# Substitutions in a nanobody against a CBM2 domain

The starting design was a 123-residue nanobody set against a CBM2 domain-containing protein from Actinomycetes. Every structure and binding outcome described here was computed by a prediction model, and none was measured.

Target sequence: MSYAVVGQWNGGFQADVRVTAGSAPIRGWTVRWTYANGQTVAQSWSATITSSGSSVTATNVAYNGSLGAGASTTFGLIGSWTGSNTAPTPTCTATT

Starting design: EVQLVESGGGLVQPGRSLTLSCAASGFISSDNLMGWYRQAPGKQRELVAAIFREYTYYADSVKGRFTISRDNAKNSIYLQMNSLRPEDTALYYCAILVVEKRDGDRYGPKTYWGQGTQVTVSS

Residues are numbered sequentially along each chain, not by an antibody scheme. All three of the binder's CDR loops met the target. In CDR1, D31 lay against target A42 and made a backbone hydrogen bond to Q43, while binder L33 rested on target W9. In CDR2, F52 sat among target W9, G11, G12 and I78, and binder Y55 covered target N10, G11 and T82. Binder R53 hydrogen-bonded to target T40 and S80, and binder T56 made a backbone hydrogen bond to target N10. In CDR3, V99, Y107 and P109 gathered around target W45, with V99 also reaching target Q43.

Design 1. Relative to the starting design, F52Y with Y55A made the predicted interaction far weaker. The binder could no longer be placed reliably on the target. A new hydroxyl may fit poorly beside target W9 and I78, and alanine gives up the ring that covered target N10, G11 and T82, but this pair cannot separate the two effects.

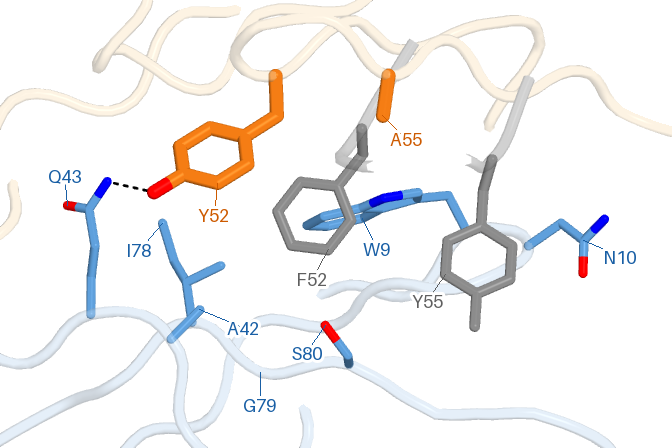
F52Y and Y55A, with old side chains in gray, new ones in orange, and target residues including W9, N10 and I78 in blue. Here and below, any dashes link polar atoms that lie close in one sampled model; the discussion ignores those that don't recur across predictions.

Design 2. After G108L, the binder was predicted to hold the target more loosely than the running best, still the starting design. The glycine had only grazed target W45, and the leucine variant had no dependable pose. This stretch of CDR3 may need the small size or backbone freedom of glycine.

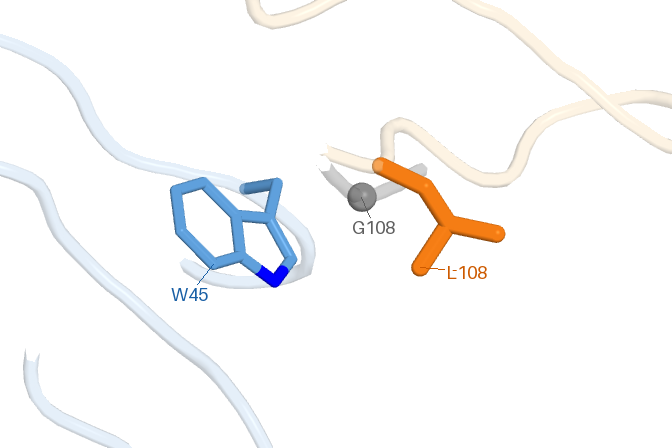
G108L beside target W45.

Design 3. What Y57D produced was tighter predicted binding, and it became the running best. Tyrosine and aspartate both just brushed target N10, so the local contacts do not explain the gain. Elsewhere, binder P109 picked up target Q14 and binder D31 let go of target A42, which suggests a small shift in how the nanobody sat.

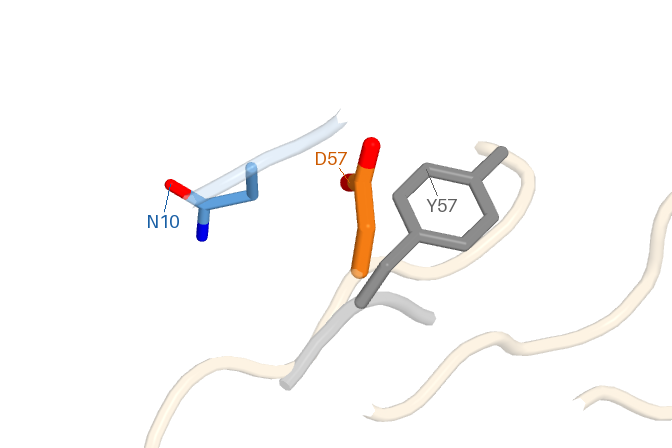
Y57D beside target N10.

Design 4. With D105L, modelled engagement of the target intensified, and the substitution was carried forward. The CDR3 aspartate had made no lasting contact, whereas leucine lay against target Y63. Its binder neighbour R106 moved from Y63 to target W45. A nonpolar side chain probably suits the tyrosine ring better than a carboxylate, which is costly to strip of water.

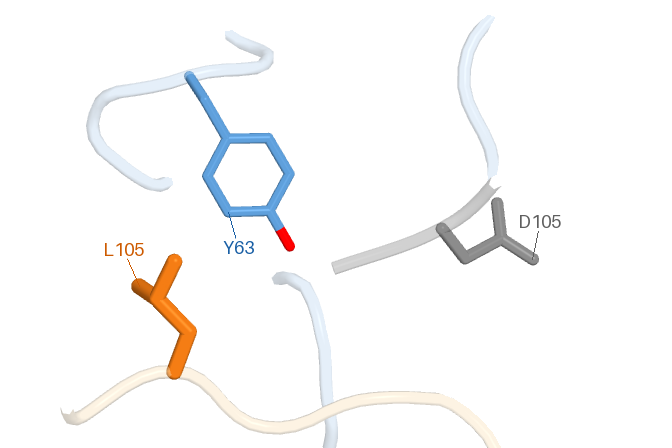
D105L near target Y63, with the old binder laid onto the new pose.

Design 5. L97V with P109Q made predicted binding much weaker. The shorter valine lost the leucine's faint contacts with target W9, Q14 and I78. Glutamine kept the proline's partners, target Q14 and W45, and binder R106 even gained a hydrogen bond to target S46 between the two backbones. Lost reach or lost loop rigidity could be responsible, and neither substitution was tested alone.

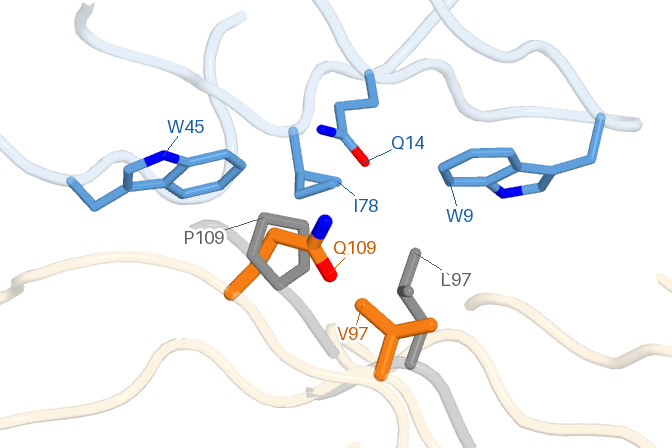
L97V and P109Q with target W9, Q14, W45 and I78.

Design 6. P109L on the binder sent predicted binding down against the running best. Leucine still met target Q14 and W45, and added I78. The backbone bond from binder R106 to target S46 appeared again and binder Y107 reached target Y63, but binder D31 lost its packing against target Q43. Proline's compact, rigid ring may be worth more than the added contacts.

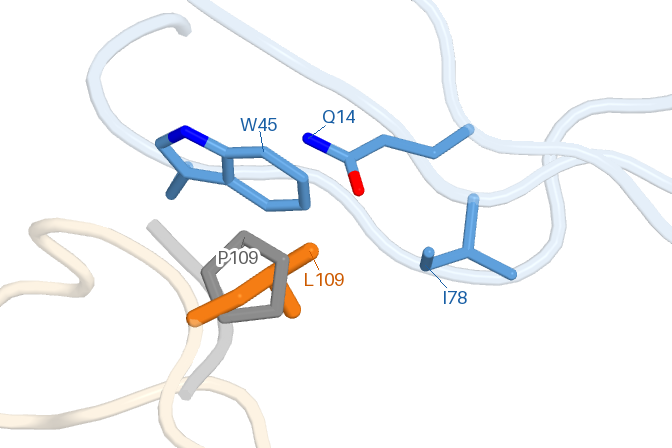
P109L with target Q14, W45 and I78.

Design 7. Relative to the running best, L97M made the computed interaction neither stronger nor weaker. Methionine settled against target W9, where leucine had only skimmed W9, Q14 and I78. A flexible hydrophobic side chain was evidently tolerated, but the closer contact brought no clear benefit, so L97 stayed.

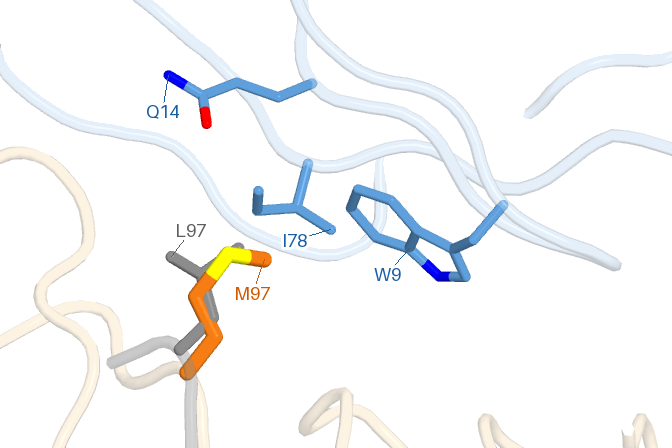
L97M with target W9, Q14 and I78.

Design 8. After R53M and D57Q, the binder was predicted to hold the target more tightly, and both joined the running best. At position 53, a hydrogen bond to target S80 gave way to packing against the same residue. At 57, the longer glutamine lay against target N10 and hydrogen-bonded to its backbone, where aspartate had hardly made contact. An amide can donate a hydrogen bond as a carboxylate cannot, which offers a plausible reason, though the gain belongs to the pair.

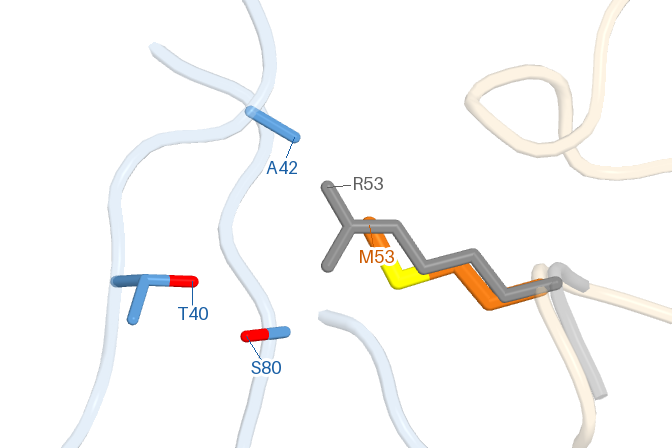
R53M with target T40, A42 and S80.

Design 9. R106Q produced weaker binding in the model. Both arginine and glutamine rested on target W45, so the contacts alone do not account for the drop. Arginine's flat, positively charged tip can form a cation–π interaction with tryptophan, and that attraction may be what the neutral glutamine lacked.

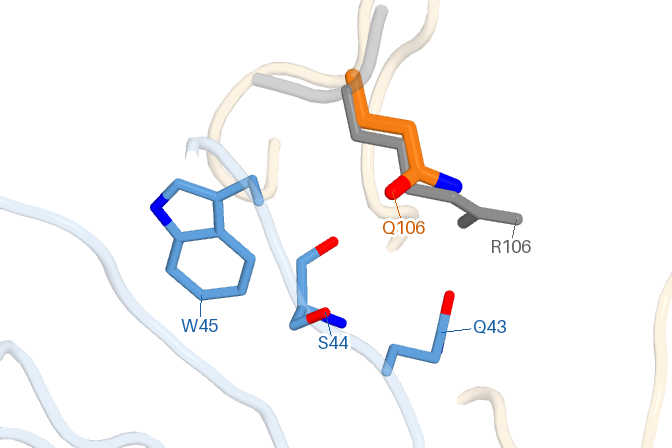
R106Q with target Q43, S44 and W45.

Design 10. Predicted engagement of the target by the Y55H variant persisted essentially unchanged. Histidine kept the contacts with target N10 and G11 but not the one with T82. A smaller ring seems enough to cover this loop, suggesting that T82 contributed little. The running best kept Y55.

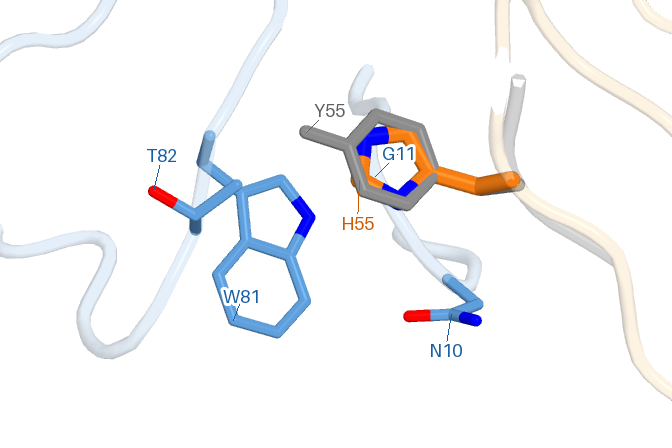
Y55H with target N10, G11, W81 and T82.

Design 11. Y107F made no real difference to predicted binding and was not kept. In the running best, binder Y107 had only a glancing contact with target W45, and phenylalanine behaved the same way. The hydroxyl that distinguishes them appears to have had little to do at the interface.

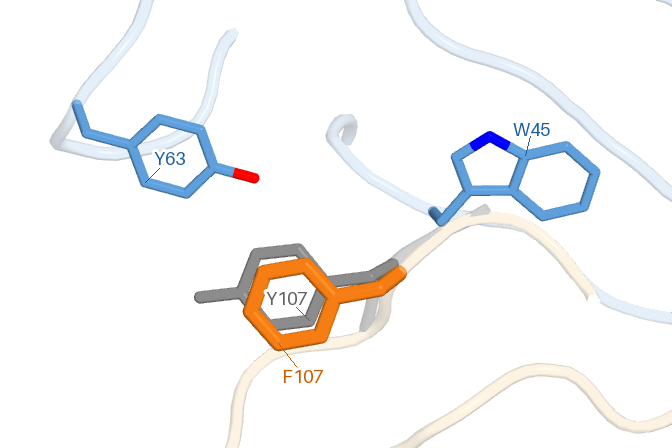
Y107F with target W45 and Y63.

Design 12. N32Y on the binder brought computed binding down from the running best. The CDR1 tyrosine pressed against target Q43, which asparagine had merely brushed. Meanwhile binder M53 lost target S80 and binder P109 lost target Q14. The bulky ring may have gained its own contact by nudging the other two loops out of place.

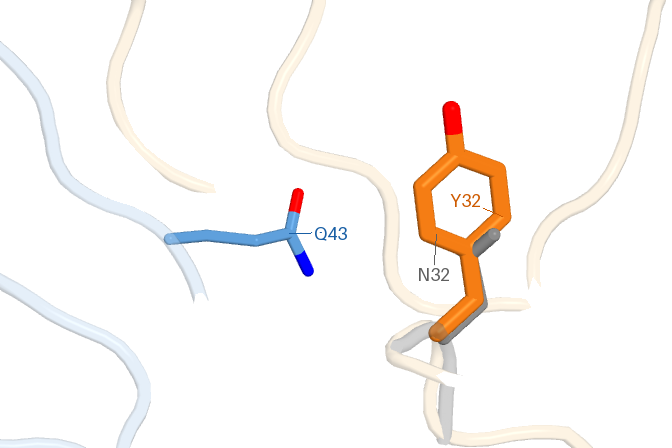
N32Y beside target Q43.

Design 13. Relative to the running best, Y107T with P109A left the predicted interaction about as strong, and neither was kept. Threonine grazed target W45, as tyrosine had, and also S46. Alanine held on to target W45 but lost Q14. Binder L97 settled on target W9, and the backbone bond from binder R106 to target S46 returned. Proline could therefore give way to a small residue, at least alongside T107.

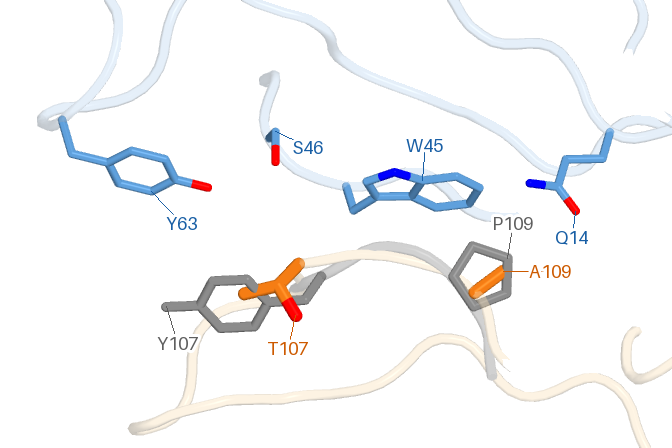
Y107T and P109A with target Q14, W45, S46 and Y63.

Design 14. After F52L, the binder's predicted grip was far looser than that of the running best. Phenylalanine had fitted against target W9, G11, G12 and I78, while leucine left the model without a trustworthy placement. Hydrophobicity alone was apparently not enough. Glycines leave the target's backbone exposed, and a flat ring probably lies on it better than a branched chain does.

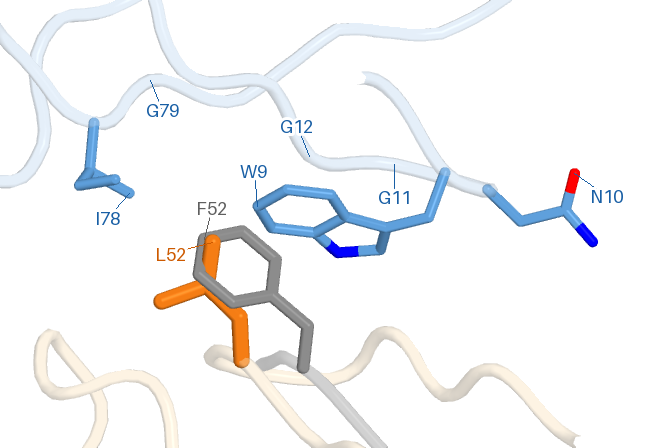
F52L with target residues including W9, G11, G12 and I78.

Design 15. What L105I produced was essentially unaltered predicted binding, so leucine stayed. Both isomers lay against target Y63. This contact seems to call for a nonpolar side chain of about this size, with little preference for where it branches.

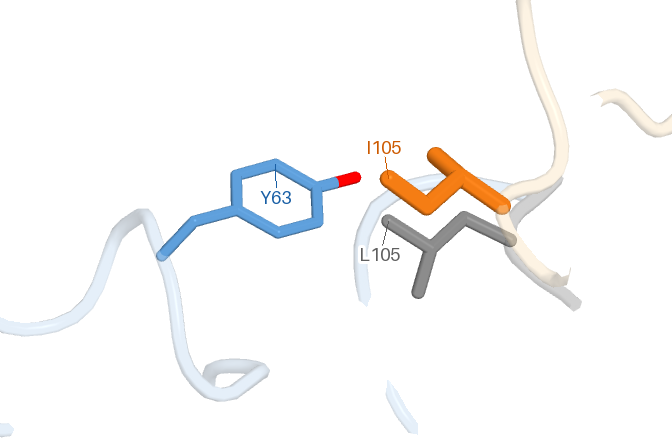
L105I beside target Y63.

Design 16. Modelled engagement of the target by the P109Y variant waned sharply. Tyrosine kept the contacts with target Q14 and W45 and added a hydrogen bond to Q14. Binder R106 also gained packing against target S44 and the backbone bond to S46. These additions do not explain the loss, but every larger residue tried at 109 came in a poorer design, which suggests limited room.

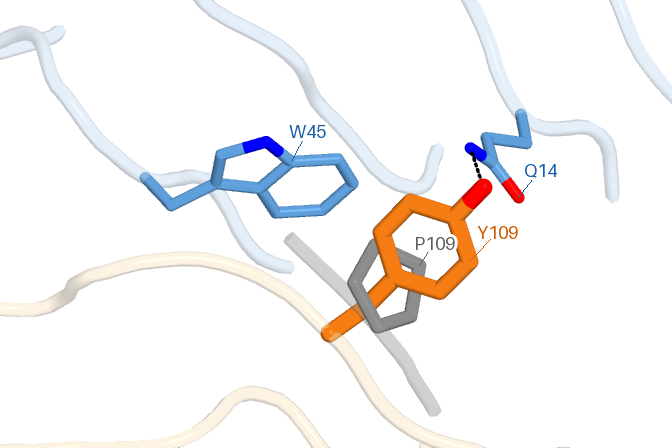
P109Y with target Q14 and W45.

Design 17. M53Y made predicted binding no different to speak of, and methionine remained. The side chain exchanged a contact with target S80 for one with target A42. This part of the site appears roomy enough for either a flexible chain or an aromatic ring.

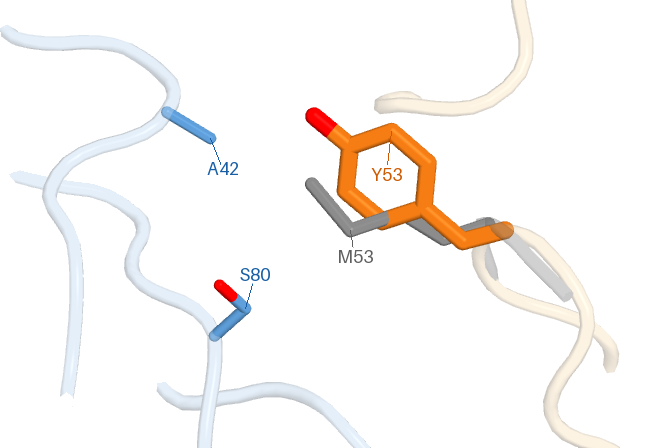
M53Y with target A42 and S80.

Design 18. E54K on the binder left predicted binding flat against the running best and was not adopted. Neither glutamate nor lysine made a persistent contact with the target, which probably explains why even a charge reversal within CDR2 mattered so little.

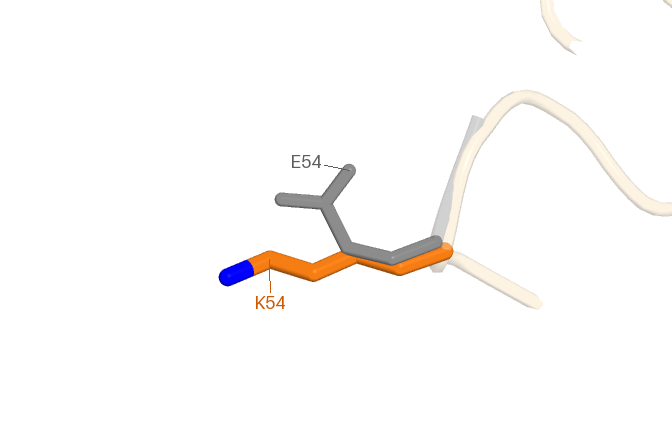
E54K, with no target residue close enough to be drawn.

The best design overall was design 8, with predicted binding far better than the start. It differed from the starting sequence by R53M, D105L and Y57Q, the last reached by way of aspartate, and its interface was modelled with confidence.

Final design: EVQLVESGGGLVQPGRSLTLSCAASGFISSDNLMGWYRQAPGKQRELVAAIFMEYTQYADSVKGRFTISRDNAKNSIYLQMNSLRPEDTALYYCAILVVEKRDGLRYGPKTYWGQGTQVTVSS

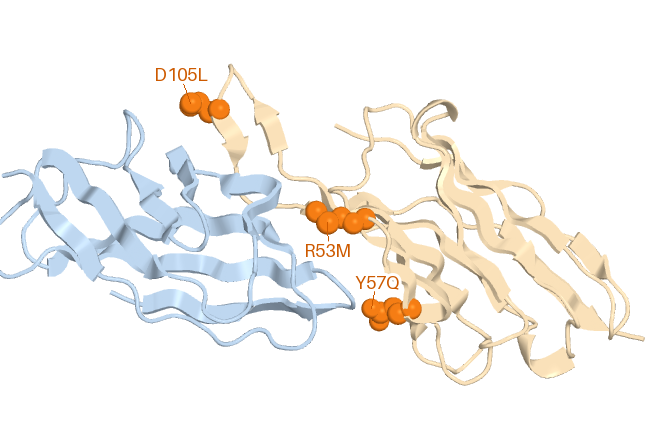
The whole final complex, with the target in pale blue, the binder in pale orange and the side chains that differ from the start as orange spheres.

The predictions favor a binder that covers the target's aromatic residues W9, W45 and Y63 with side chains of the right shape. Around target W9 and its neighbouring glycines, that means phenylalanine at binder position 52, with L33 alongside. Around target W45, they favor arginine at binder 106, glycine at 108 and a compact residue such as proline at 109, accompanied by V99. Target Y63 is well served by leucine or isoleucine at binder 105.

Along the target's N10 loop, the favored arrangement has a tyrosine or histidine ring at binder 55, the backbone bond from T56, and a hydrogen-bonding glutamine at 57, which helped in combination with methionine at 53. Binder positions 53, 54, 97 and 107 each accepted an alternative with little predicted effect.

The predictions argue against trading the ring at binder 52 for leucine, replacing arginine 106 with neutral glutamine, or adding bulk at 32, 108 or 109. They also caution against judging a substitution by its new contacts, since several designs gained some and were still predicted to bind more weakly.